The target is a YCII-related domain-containing protein from Streptococcus: MNDNAKKMAEKPIETNAFLISTQLKNVEISPEILEKEYEVSNRWHEEGLIENLFARVENDALGGGILVMRVKTLEEAEARMSELPLAPYFEKIDYEAIDKIY

The starting binder is an antibody Fv: VH: QVQLVQSGAEVRKPGASVTVSCKTSGYTFDDNGIVWVRQAPGQGLEWMGVIYPHGDEIYFAQKFKGRVTLTRDTSTSTVFMELSSLRSDDTAIYYCARSEFIKGYYSTGSLIAFWGQGTLVTVSS VL: DIVMTQSPLSLPVTPGEAASISCRSSQSVQSFLGYKFLDWYLQKPGQSPQLLIYLASNRATGVPHRFSGSGSGTEFTLKISRVEAEDVGVYYCMQSLKGYTFGQGTKVEIK

Computed backbone of the complex, before any changes:
């Protein structure tokens, strides 16, 4: 049994993170807002709040993001997402509770 | 075809206010911001402020904070710029212009590609 | 506000000569991601401004290759390799990182 399989056998499935998918409204967003957004997301990554940030690509342009956030409740995930400079510009935010296997 | 048509010339006394309208056509009004720039006689371009269509995102140059109000009326596709407490050095041509987002970049400035015809505002005592 | 300072303010040229205009910002106009939010506009006599260069070095559609932009951080340059009579007007640098602030303008004219 490899190390990953042993770790899976030793603990129950639980919510340890959220996979968060966003779609941006099809509107102009100022450079100031976008730059602040990347400053916040970079800080979150440095603090260990998020593991990944992927850009959604739509018609060769930024369409939104996909990220893994290390919080245990939907309420926490929603609260953090509401702090983002882009919050007024999200057309849609999908949240999925996840547990990292490896 | 994108068009920005501004209201006509205005004459005011010092201390008054003025409103310039900017009616847009040829594109979806809520897709783009509107930038306001003025040019005093024989002088350079001076940015006043910008209003973006969503999130109540409005920015002003420091010089104009407290004196400029920007509003939008989606039903008529019109942006309004009000300048209050007018002084003689506010005499200028006032332009509205449509900002554009450059595709293919993660963070890029808005271009100012489409300009209204300008509105002369004269402030004289 | 980010203050943009151009030099020279007046630039008489002979047709066929090169021209160079510098622009300095009071703080960096490079974004967190490294984009250079510095644009160049030309206002020909009696016309509205037209975009020449965006993001420091990209020519706008239809702009002749004799126009080139360069620079980083707080210092930027517009070059015209061979000035033509149609290039007469006032050139403005503009930062677009935070709002839209213009330099004072550089008047290019034929001497």
């Amino acid at each position: 049994m490899n190390d990953n399989a042993k770790k899976m056998a030793e603990k129950p499935i639980e919510t340890n993170a959220f996979l968060i998918s966003t779609q941006l409204k099809n509107v102009e967003i100022s450079p100031e807002i976008l730059e602040k957004e990347y400053e916040v997301s970079n800080r979150w990554h440095e603090e260990g709040l998020i593991e990944n940030l992927f850009a959604r690509v739509e018609n060769d342009a930024l369409g939104g993001g996909i990220l893994v956030m290390r919080v245990k409740t939907l309420e926490e995930a929603e609260a953090r997402m509401s702090e983002l400079p882009l919050a007024p510009y999200f057309e849609k935010i999908d949240y999925e509770a996840i547990d990292k296997i490896y | 075809q994108v068009q920005l048509v501004q209201s006509g010339a205005e004459v005011r006394k010092p201390g008054a206010s003025v409103t310039v309208s900017c009616k847009t056509s040829g594109y979806t009004f809520d897709d783009n911001g509107i930038v306001w720039v003025r040019q005093a006689p024989g002088q350079g371009l001076e940015w006043m402020g910008v209003i973006y269509p969503h999130g109540d995102e409005i920015y002003f140059a420091q010089k104009f904070k407290g004196r400029v109000t920007l509003t939008r009326d989606t039903s008529t596709s019109t942006v309004f710029m009000e300048l209050s407490s007018l002084r003689s050095d506010d005499t200028a041509i006032y332009y509205c212009a449509r900002s554009e987002f450059i595709k293919g970049y993660y963070s890029t400035g808005s271009l100012i590609a489409f300009w209204g015809q300008g509105t002369l505002v004269t402030v004289s005592s | 506000d980010i203050v943009m300072t151009q030099s020279p303010l007046s630039l008489p040229v002979t047709p066929g000569e090169a021209a160079s205009i510098s622009c300095r910002s009071s703080q960096s106009v490079q974004s967190f991601l490294g984009y250079k939010f510095l644009d160049w506009y030309l206002q020909k006599p009696g016309q509205s401004p037209q975009l020449l260069i965006y993001l420091a070095s990209n020519r706008a559609t239809g702009v002749p290759h004799r126009f080139s932009g360069s620079g980083s951080g707080t210092e930027f340059t517009l070059k015209i390799s061979r000035v033509e009579a149609e290039d007469v007007g006032v050139y403005y640098c503009m930062q677009s990182l935070k709002g839209y602030t213009f330099g004072q303008g550089t008047k290019v004219e034929i001497k």

The site centres on a target loop, Lys25 to Ser30, and the helix that follows, which presents Pro31 to Glu35, Tyr38 and Asn42. Target Asp60 to Leu62, Pro88 and Tyr89 complete it. Residues are numbered sequentially along each chain, not by an antibody scheme. All structures and binding effects here are computed, not measured.

We begin with heavy-chain G33L in CDR-H1. The starting antibody has no reliable placement on the target, so the glycine has no contacts we can assign. The design comes out behind in the prediction. It cannot be placed reliably either, and the starting sequence remains the working design.

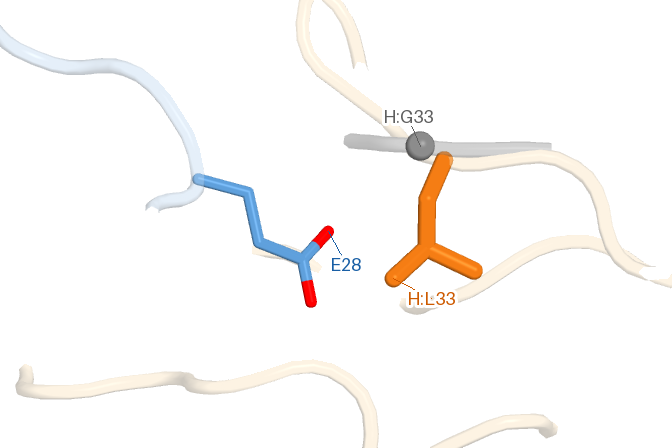
Heavy-chain G33L beside target Glu28, with the old side chain gray, the new one orange and target residues blue. These views use one predicted model apiece and draw its polar contacts as dashes; some don't hold up in repeat predictions, and the text doesn't count them.

Next is heavy-chain H54F in CDR-H2, where the histidine's contacts are likewise unknown. Predicted affinity is higher, and this becomes the working design. A defined complex now appears, with Phe54 against target Val27 and Tyr89 and its backbone hydrogen-bonded to Tyr89. This hydrophobic patch probably suits phenylalanine better than the more polar histidine.

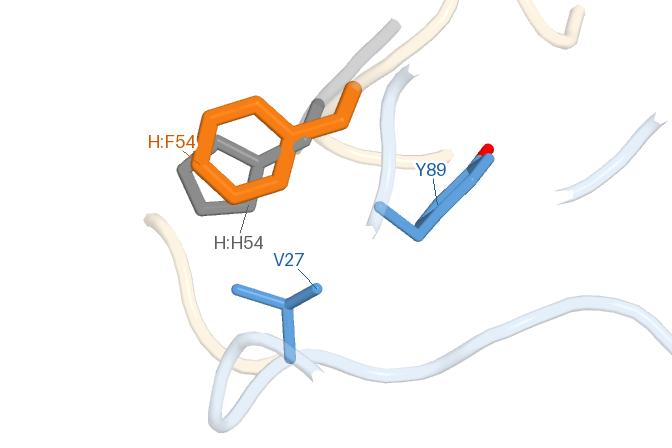
Heavy-chain H54F with target Val27 and Tyr89.

Heavy-chain D31S in CDR-H1 comes with light-chain L97Y in CDR-L3. The aspartate grazes target Glu28, and the leucine rests on target Glu35. Predicted affinity is about the same, so neither is kept. Ser31 makes a backbone hydrogen bond with Glu28, but Tyr97 only brushes target Pro31, and light-chain Gly99 loses its bond to target Glu32. Gain and loss may cancel.

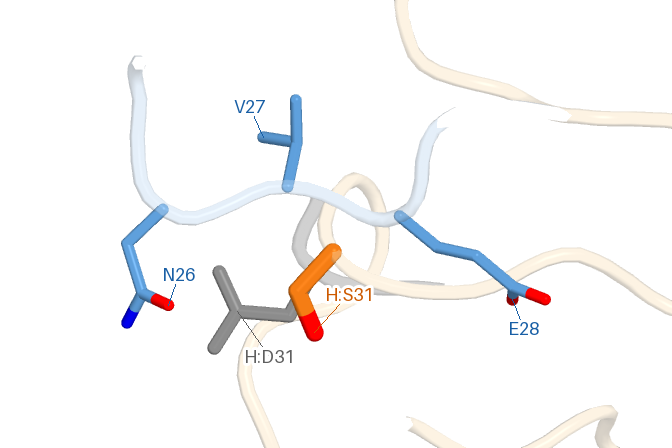
Heavy-chain D31S with target Asn26, Val27 and Glu28.

Now consider heavy-chain Y106E and S107G in CDR-H3. Tyr106 touches target Ala55 and bonds through its backbone to target Tyr38, while Ser107 skims the helix. The design comes out level in the prediction and is set aside. Neither new residue holds a steady contact. Heavy-chain Ser110 gains target Pro31 as heavy-chain Phe54 loses target Val27, so the interface may simply readjust.

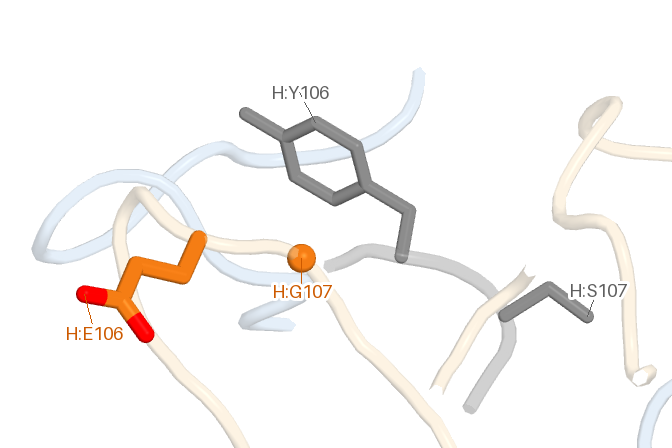
Heavy-chain Y106E and S107G, with the earlier binder superimposed on the new pose and no target residue near enough to draw.

Heavy-chain Y52M replaces a CDR-H2 tyrosine that lies against target Glu28 and Ser30. This design is predicted to bind far more weakly, and Tyr52 stays. The complex is no longer well defined, which suggests that flexible methionine cannot replace the flat support a ring gives the target loop.

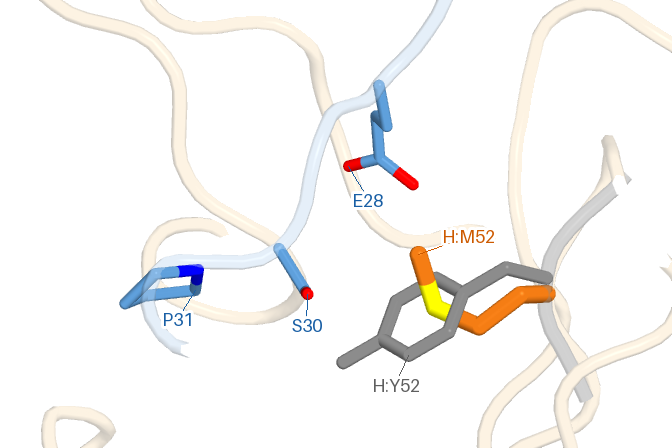
Heavy-chain Y52M with target Glu28, Ser30 and Pro31.

Heavy-chain F54I is paired with light-chain F32L in CDR-L1. Phe54 sits on target Val27 and Tyr89, and Phe32 on target Tyr38 and Asn42. Predicted binding hardly moves, and both phenylalanines stay. Ile54 adds target Pro88 but lacks the bond to Tyr89. Leu32 keeps a backbone bond to target Glu35 and lies against Glu35, Tyr38 and Glu39. Together, the two positions seem to tolerate other hydrophobic shapes.

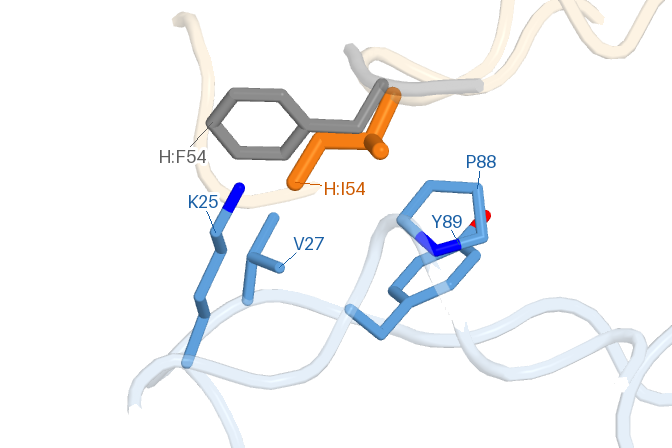
Heavy-chain F54I with target Lys25, Val27, Pro88 and Tyr89.

Light-chain L33Q changes a CDR-L1 leucine that leans on target Tyr38. Predicted affinity is lower, so the leucine is retained. The variant has no dependable pose, but a polar amide is plausibly a poorer partner for the tyrosine ring.

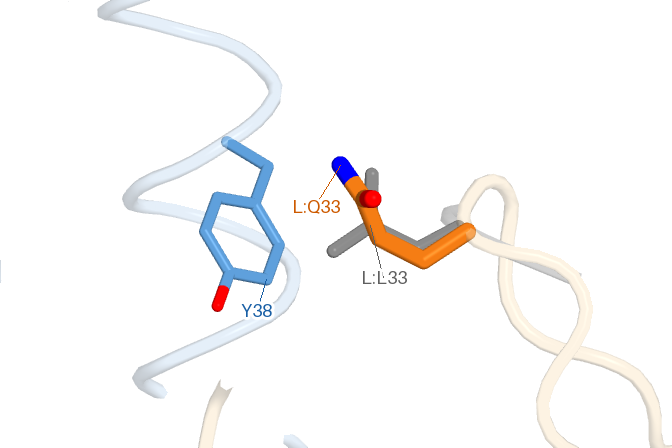
Light-chain L33Q with target Tyr38.

Heavy-chain F54M revisits the ring on target Val27 and Tyr89. Predicted affinity is essentially unchanged, and the working design stands. Like isoleucine, methionine covers target Val27, Pro88 and Tyr89 without the backbone bond. Hydrophobic bulk appears to matter more here than aromaticity.

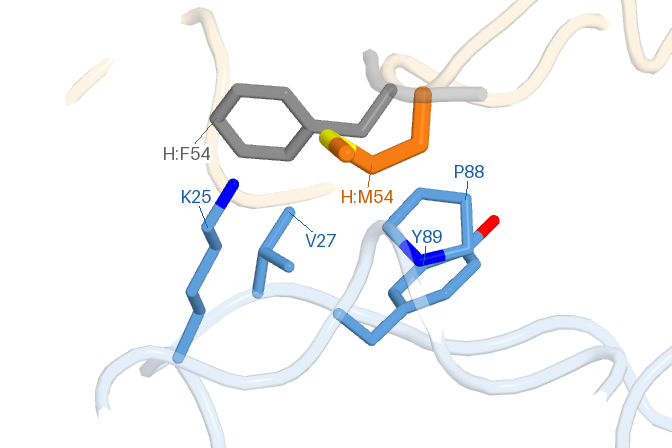
Heavy-chain F54M with target Lys25, Val27, Pro88 and Tyr89.

In CDR-L1, light-chain S31P replaces a serine in slight contact with target Glu35. The design comes out far behind in the prediction and is dropped. No reliable pose remains. So small a contact does not explain this; proline may distort the loop that positions light-chain Phe32 and Leu33.

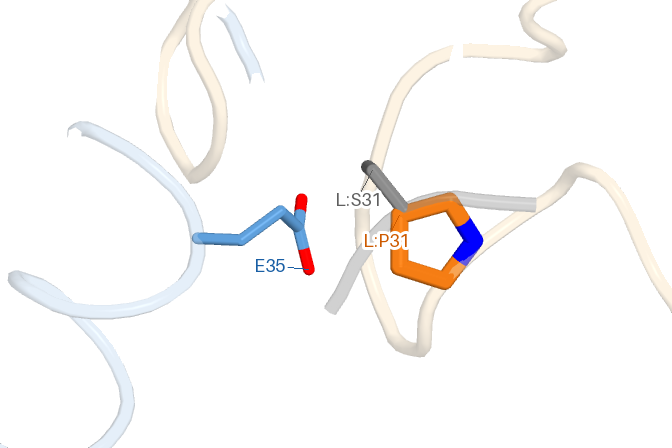
Light-chain S31P superimposed on the earlier design's pose, beside target Glu35.

Heavy-chain Y59R and S99Y are then combined with light-chain S31Q. Tyr59 in CDR-H2 rests on target Glu32, Ser99 in CDR-H3 hydrogen-bonds to target Glu28, and Ser31 grazes target Glu35. Predicted affinity is much lower, and all three are discarded. The antibody cannot be placed with confidence. A bulky tyrosine might crowd Glu28, but no single change can be blamed.

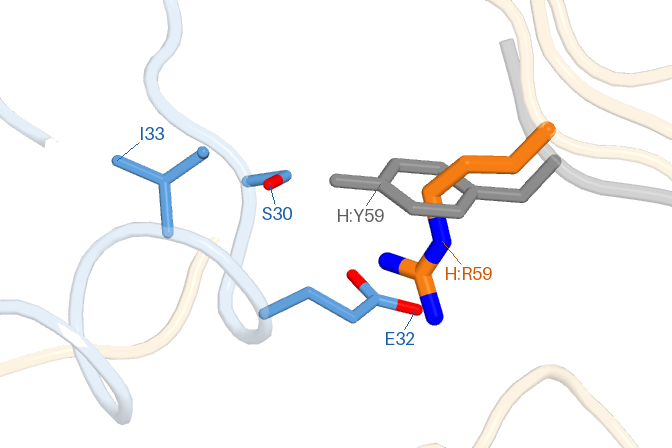
Heavy-chain Y59R superimposed on the earlier design's pose, with target Ser30, Glu32 and Ile33.

Heavy-chain F101P replaces a CDR-H3 phenylalanine lying against target Glu28. The design is predicted to bind more tightly and becomes the working design. Proline touches the same residue, so that contact does not explain the gain. Its restricted backbone may favor a useful loop shape.

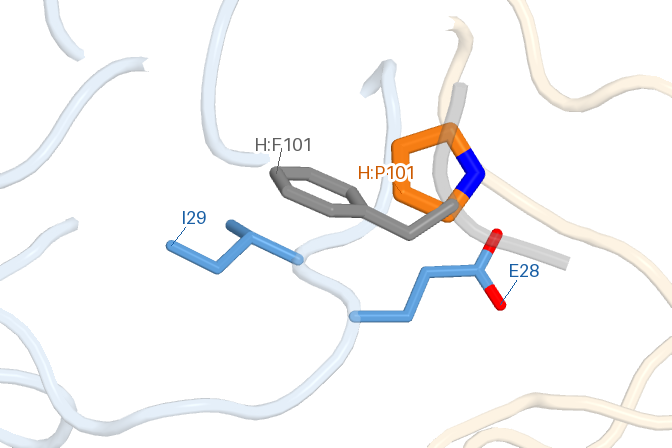
Heavy-chain F101P with target Glu28 and Ile29.

Heavy-chain E100D, P101F and T108S all fall in CDR-H3. Glu100 brushes target Glu28, Pro101 rests on it, and Thr108 grazes target Pro31. The combination comes out behind in the prediction and is not kept. Phe101 still meets Glu28, and heavy-chain Lys103 gains a bond to target Asn26, but heavy-chain Ser110 loses its bond to Glu28. This fits a shaping role for proline without isolating it.

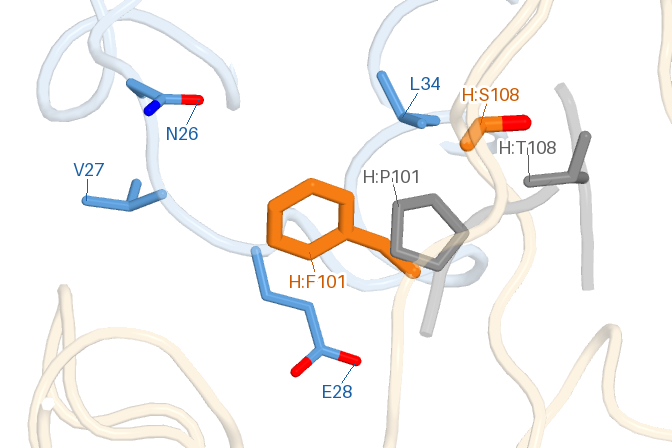
Heavy-chain P101F and T108S with target Asn26, Val27, Glu28 and Leu34.

Take heavy-chain D31Q with E57D. Asp31 by now shares a backbone hydrogen bond with target Glu28, while Glu57 in CDR-H2 bonds to target Ser30 and Tyr89 and touches Ile33. The pair comes out ahead in the prediction and is carried forward. Gln31 adds contact with target Asn26. Asp57 gives up Tyr89 but bonds to both the side chain and backbone of Ser30, which heavy-chain Tyr59 also engages. The shorter acid may fit this loop better, though either change could be responsible.

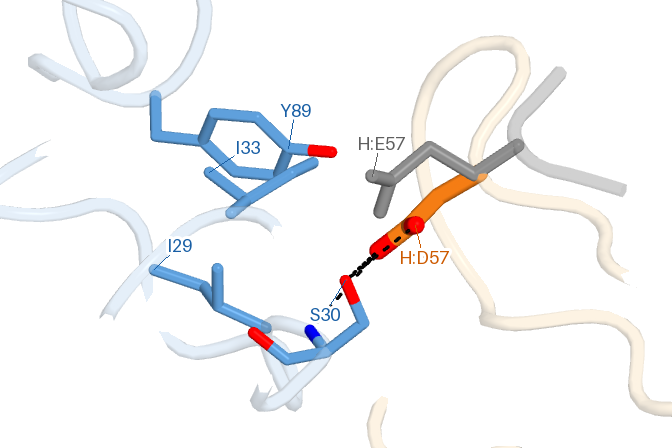
Heavy-chain E57D with target Ile29, Ser30, Ile33 and Tyr89.

Heavy-chain Y52W and D57E alter the ring on target Glu28 and Ser30 and the acid bonded to Ser30. The design is predicted to bind more weakly and is set aside. Trp52 also reaches target Pro31, and Glu57 trades the Ser30 backbone for target Tyr89. Heavy-chain Phe54 loses target Val27 and its bond to Tyr89, so the larger pair may displace CDR-H2.

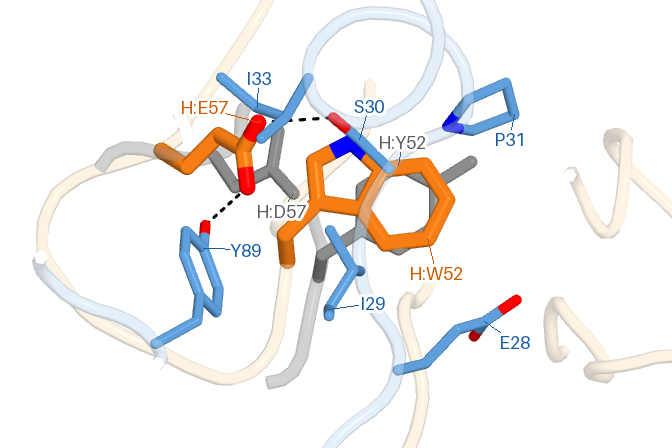
Heavy-chain Y52W and D57E with target Glu28 to Pro31, Ile33 and Tyr89.

Heavy-chain G33A and G104Y, in CDR-H1 and CDR-H3, replace glycines whose backbones bond to target Glu28 and Asp60, respectively. Predicted affinity is lower, and the glycines stay. Both bonds survive, and Tyr104 adds contacts with Asp60. However, heavy-chain Asp57 switches from target Ser30 to Tyr89, and heavy-chain Phe54 loses its backbone bond. These shifts may outweigh the local gain.

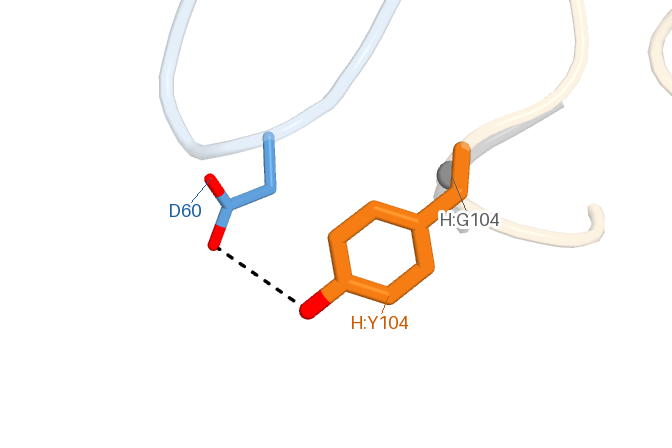
Heavy-chain G104Y with target Asp60.

With heavy-chain S99R and Y106Q, we replace the serine bonded to target Glu28 and the tyrosine on target Ala55. This design comes out behind in the prediction, leaving the working design unchanged. Arg99 forms a salt bridge with Glu28, and Gln106 meets target Tyr38 and Leu62, but heavy-chain Ser107 and light-chain Ser31 lose bonds to target Glu35. Burying a large charged group may cost more than the salt bridge returns.

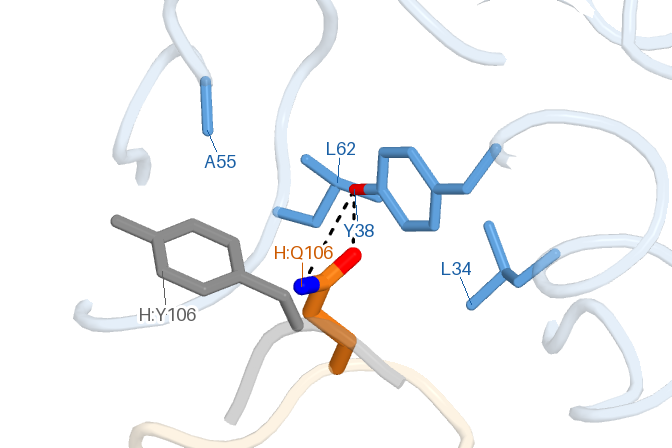
Heavy-chain Y106Q with target Leu34, Tyr38, Ala55 and Leu62.

Heavy-chain Y106Q returns with heavy-chain D30E and T108S. Tyr106 touches target Ala55, Asp30 in CDR-H1 skims target Asn26 and Val27, and Thr108 grazes target Pro31. Predicted affinity is higher, and all three are kept. Gln106 rests on target Leu62, Glu30 brushes Val27, and Ser108 has no steady partner, so the contacts offer little explanation. The same bonds to target Glu35 vanish here too, which points toward Arg99 as the previous design's liability.

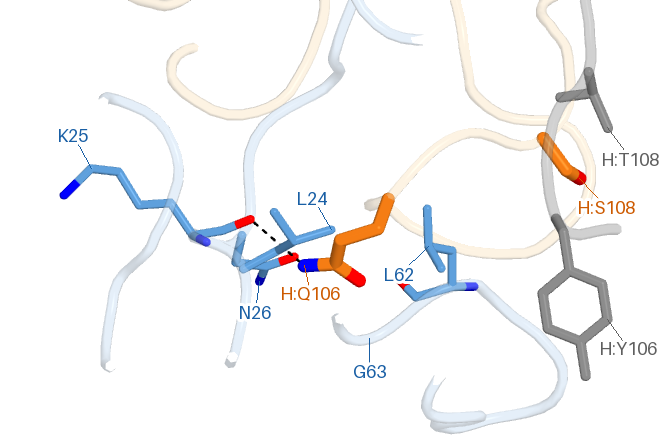
Heavy-chain Y106Q and T108S, with the earlier binder superimposed on the new pose, near target Leu24 to Asn26, Leu62 and Gly63.

This last design is the best overall: VH: QVQLVQSGAEVRKPGASVTVSCKTSGYTFEQNGIVWVRQAPGQGLEWMGVIYPFGDDIYFAQKFKGRVTLTRDTSTSTVFMELSSLRSDDTAIYYCARSEPIKGYQSSGSLIAFWGQGTLVTVSS VL: DIVMTQSPLSLPVTPGEAASISCRSSQSVQSFLGYKFLDWYLQKPGQSPQLLIYLASNRATGVPHRFSGSGSGTEFTLKISRVEAEDVGVYYCMQSLKGYTFGQGTKVEIK

It carries heavy-chain D30E, D31Q, H54F, E57D, F101P, Y106Q and T108S, with the light chain unchanged. It comes out far ahead of the start in the prediction, although confidence in its modelled interface is only moderate.

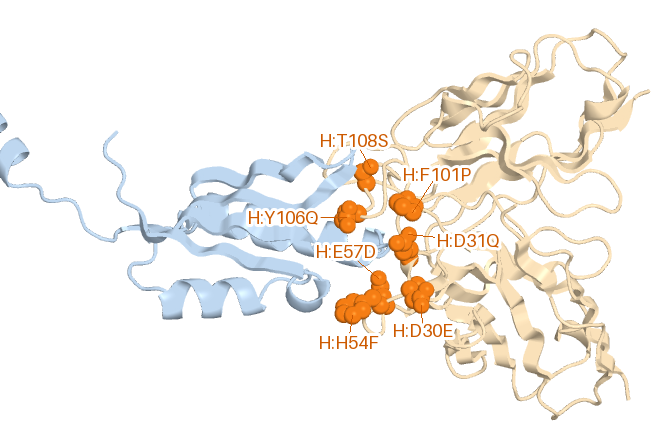
The final complex, with the target pale blue, the binder pale orange and side chains that differ from the start as orange spheres.

The predictions favor a binder that grips the target loop at Glu28 and Ser30. Heavy-chain Ser99, Ser110 and the backbones of Gln31 and Gly33 hydrogen-bond to Glu28, while heavy-chain Tyr52, Pro53 and Pro101 enclose it. Heavy-chain Asp57 and Tyr59 bond to Ser30. Two preferences rest on gains from single changes: proline at heavy-chain 101, and a hydrophobic side chain at heavy-chain 54 to cover target Val27, Pro88 and Tyr89.

Along the helix, they favor nonpolar light-chain residues, with Phe32 and Leu33 on target Tyr38, Phe37 on target Pro31 and Leu97 on target Glu35. They disfavor methionine at heavy-chain 52, leucine at heavy-chain 33, proline at light-chain 31 and glutamine at light-chain 33. Less certainly, they also disfavor bulk at heavy-chain 99, and extra contacts that come at the expense of the hold CDR-H2 has on target Val27, Ser30 and Tyr89.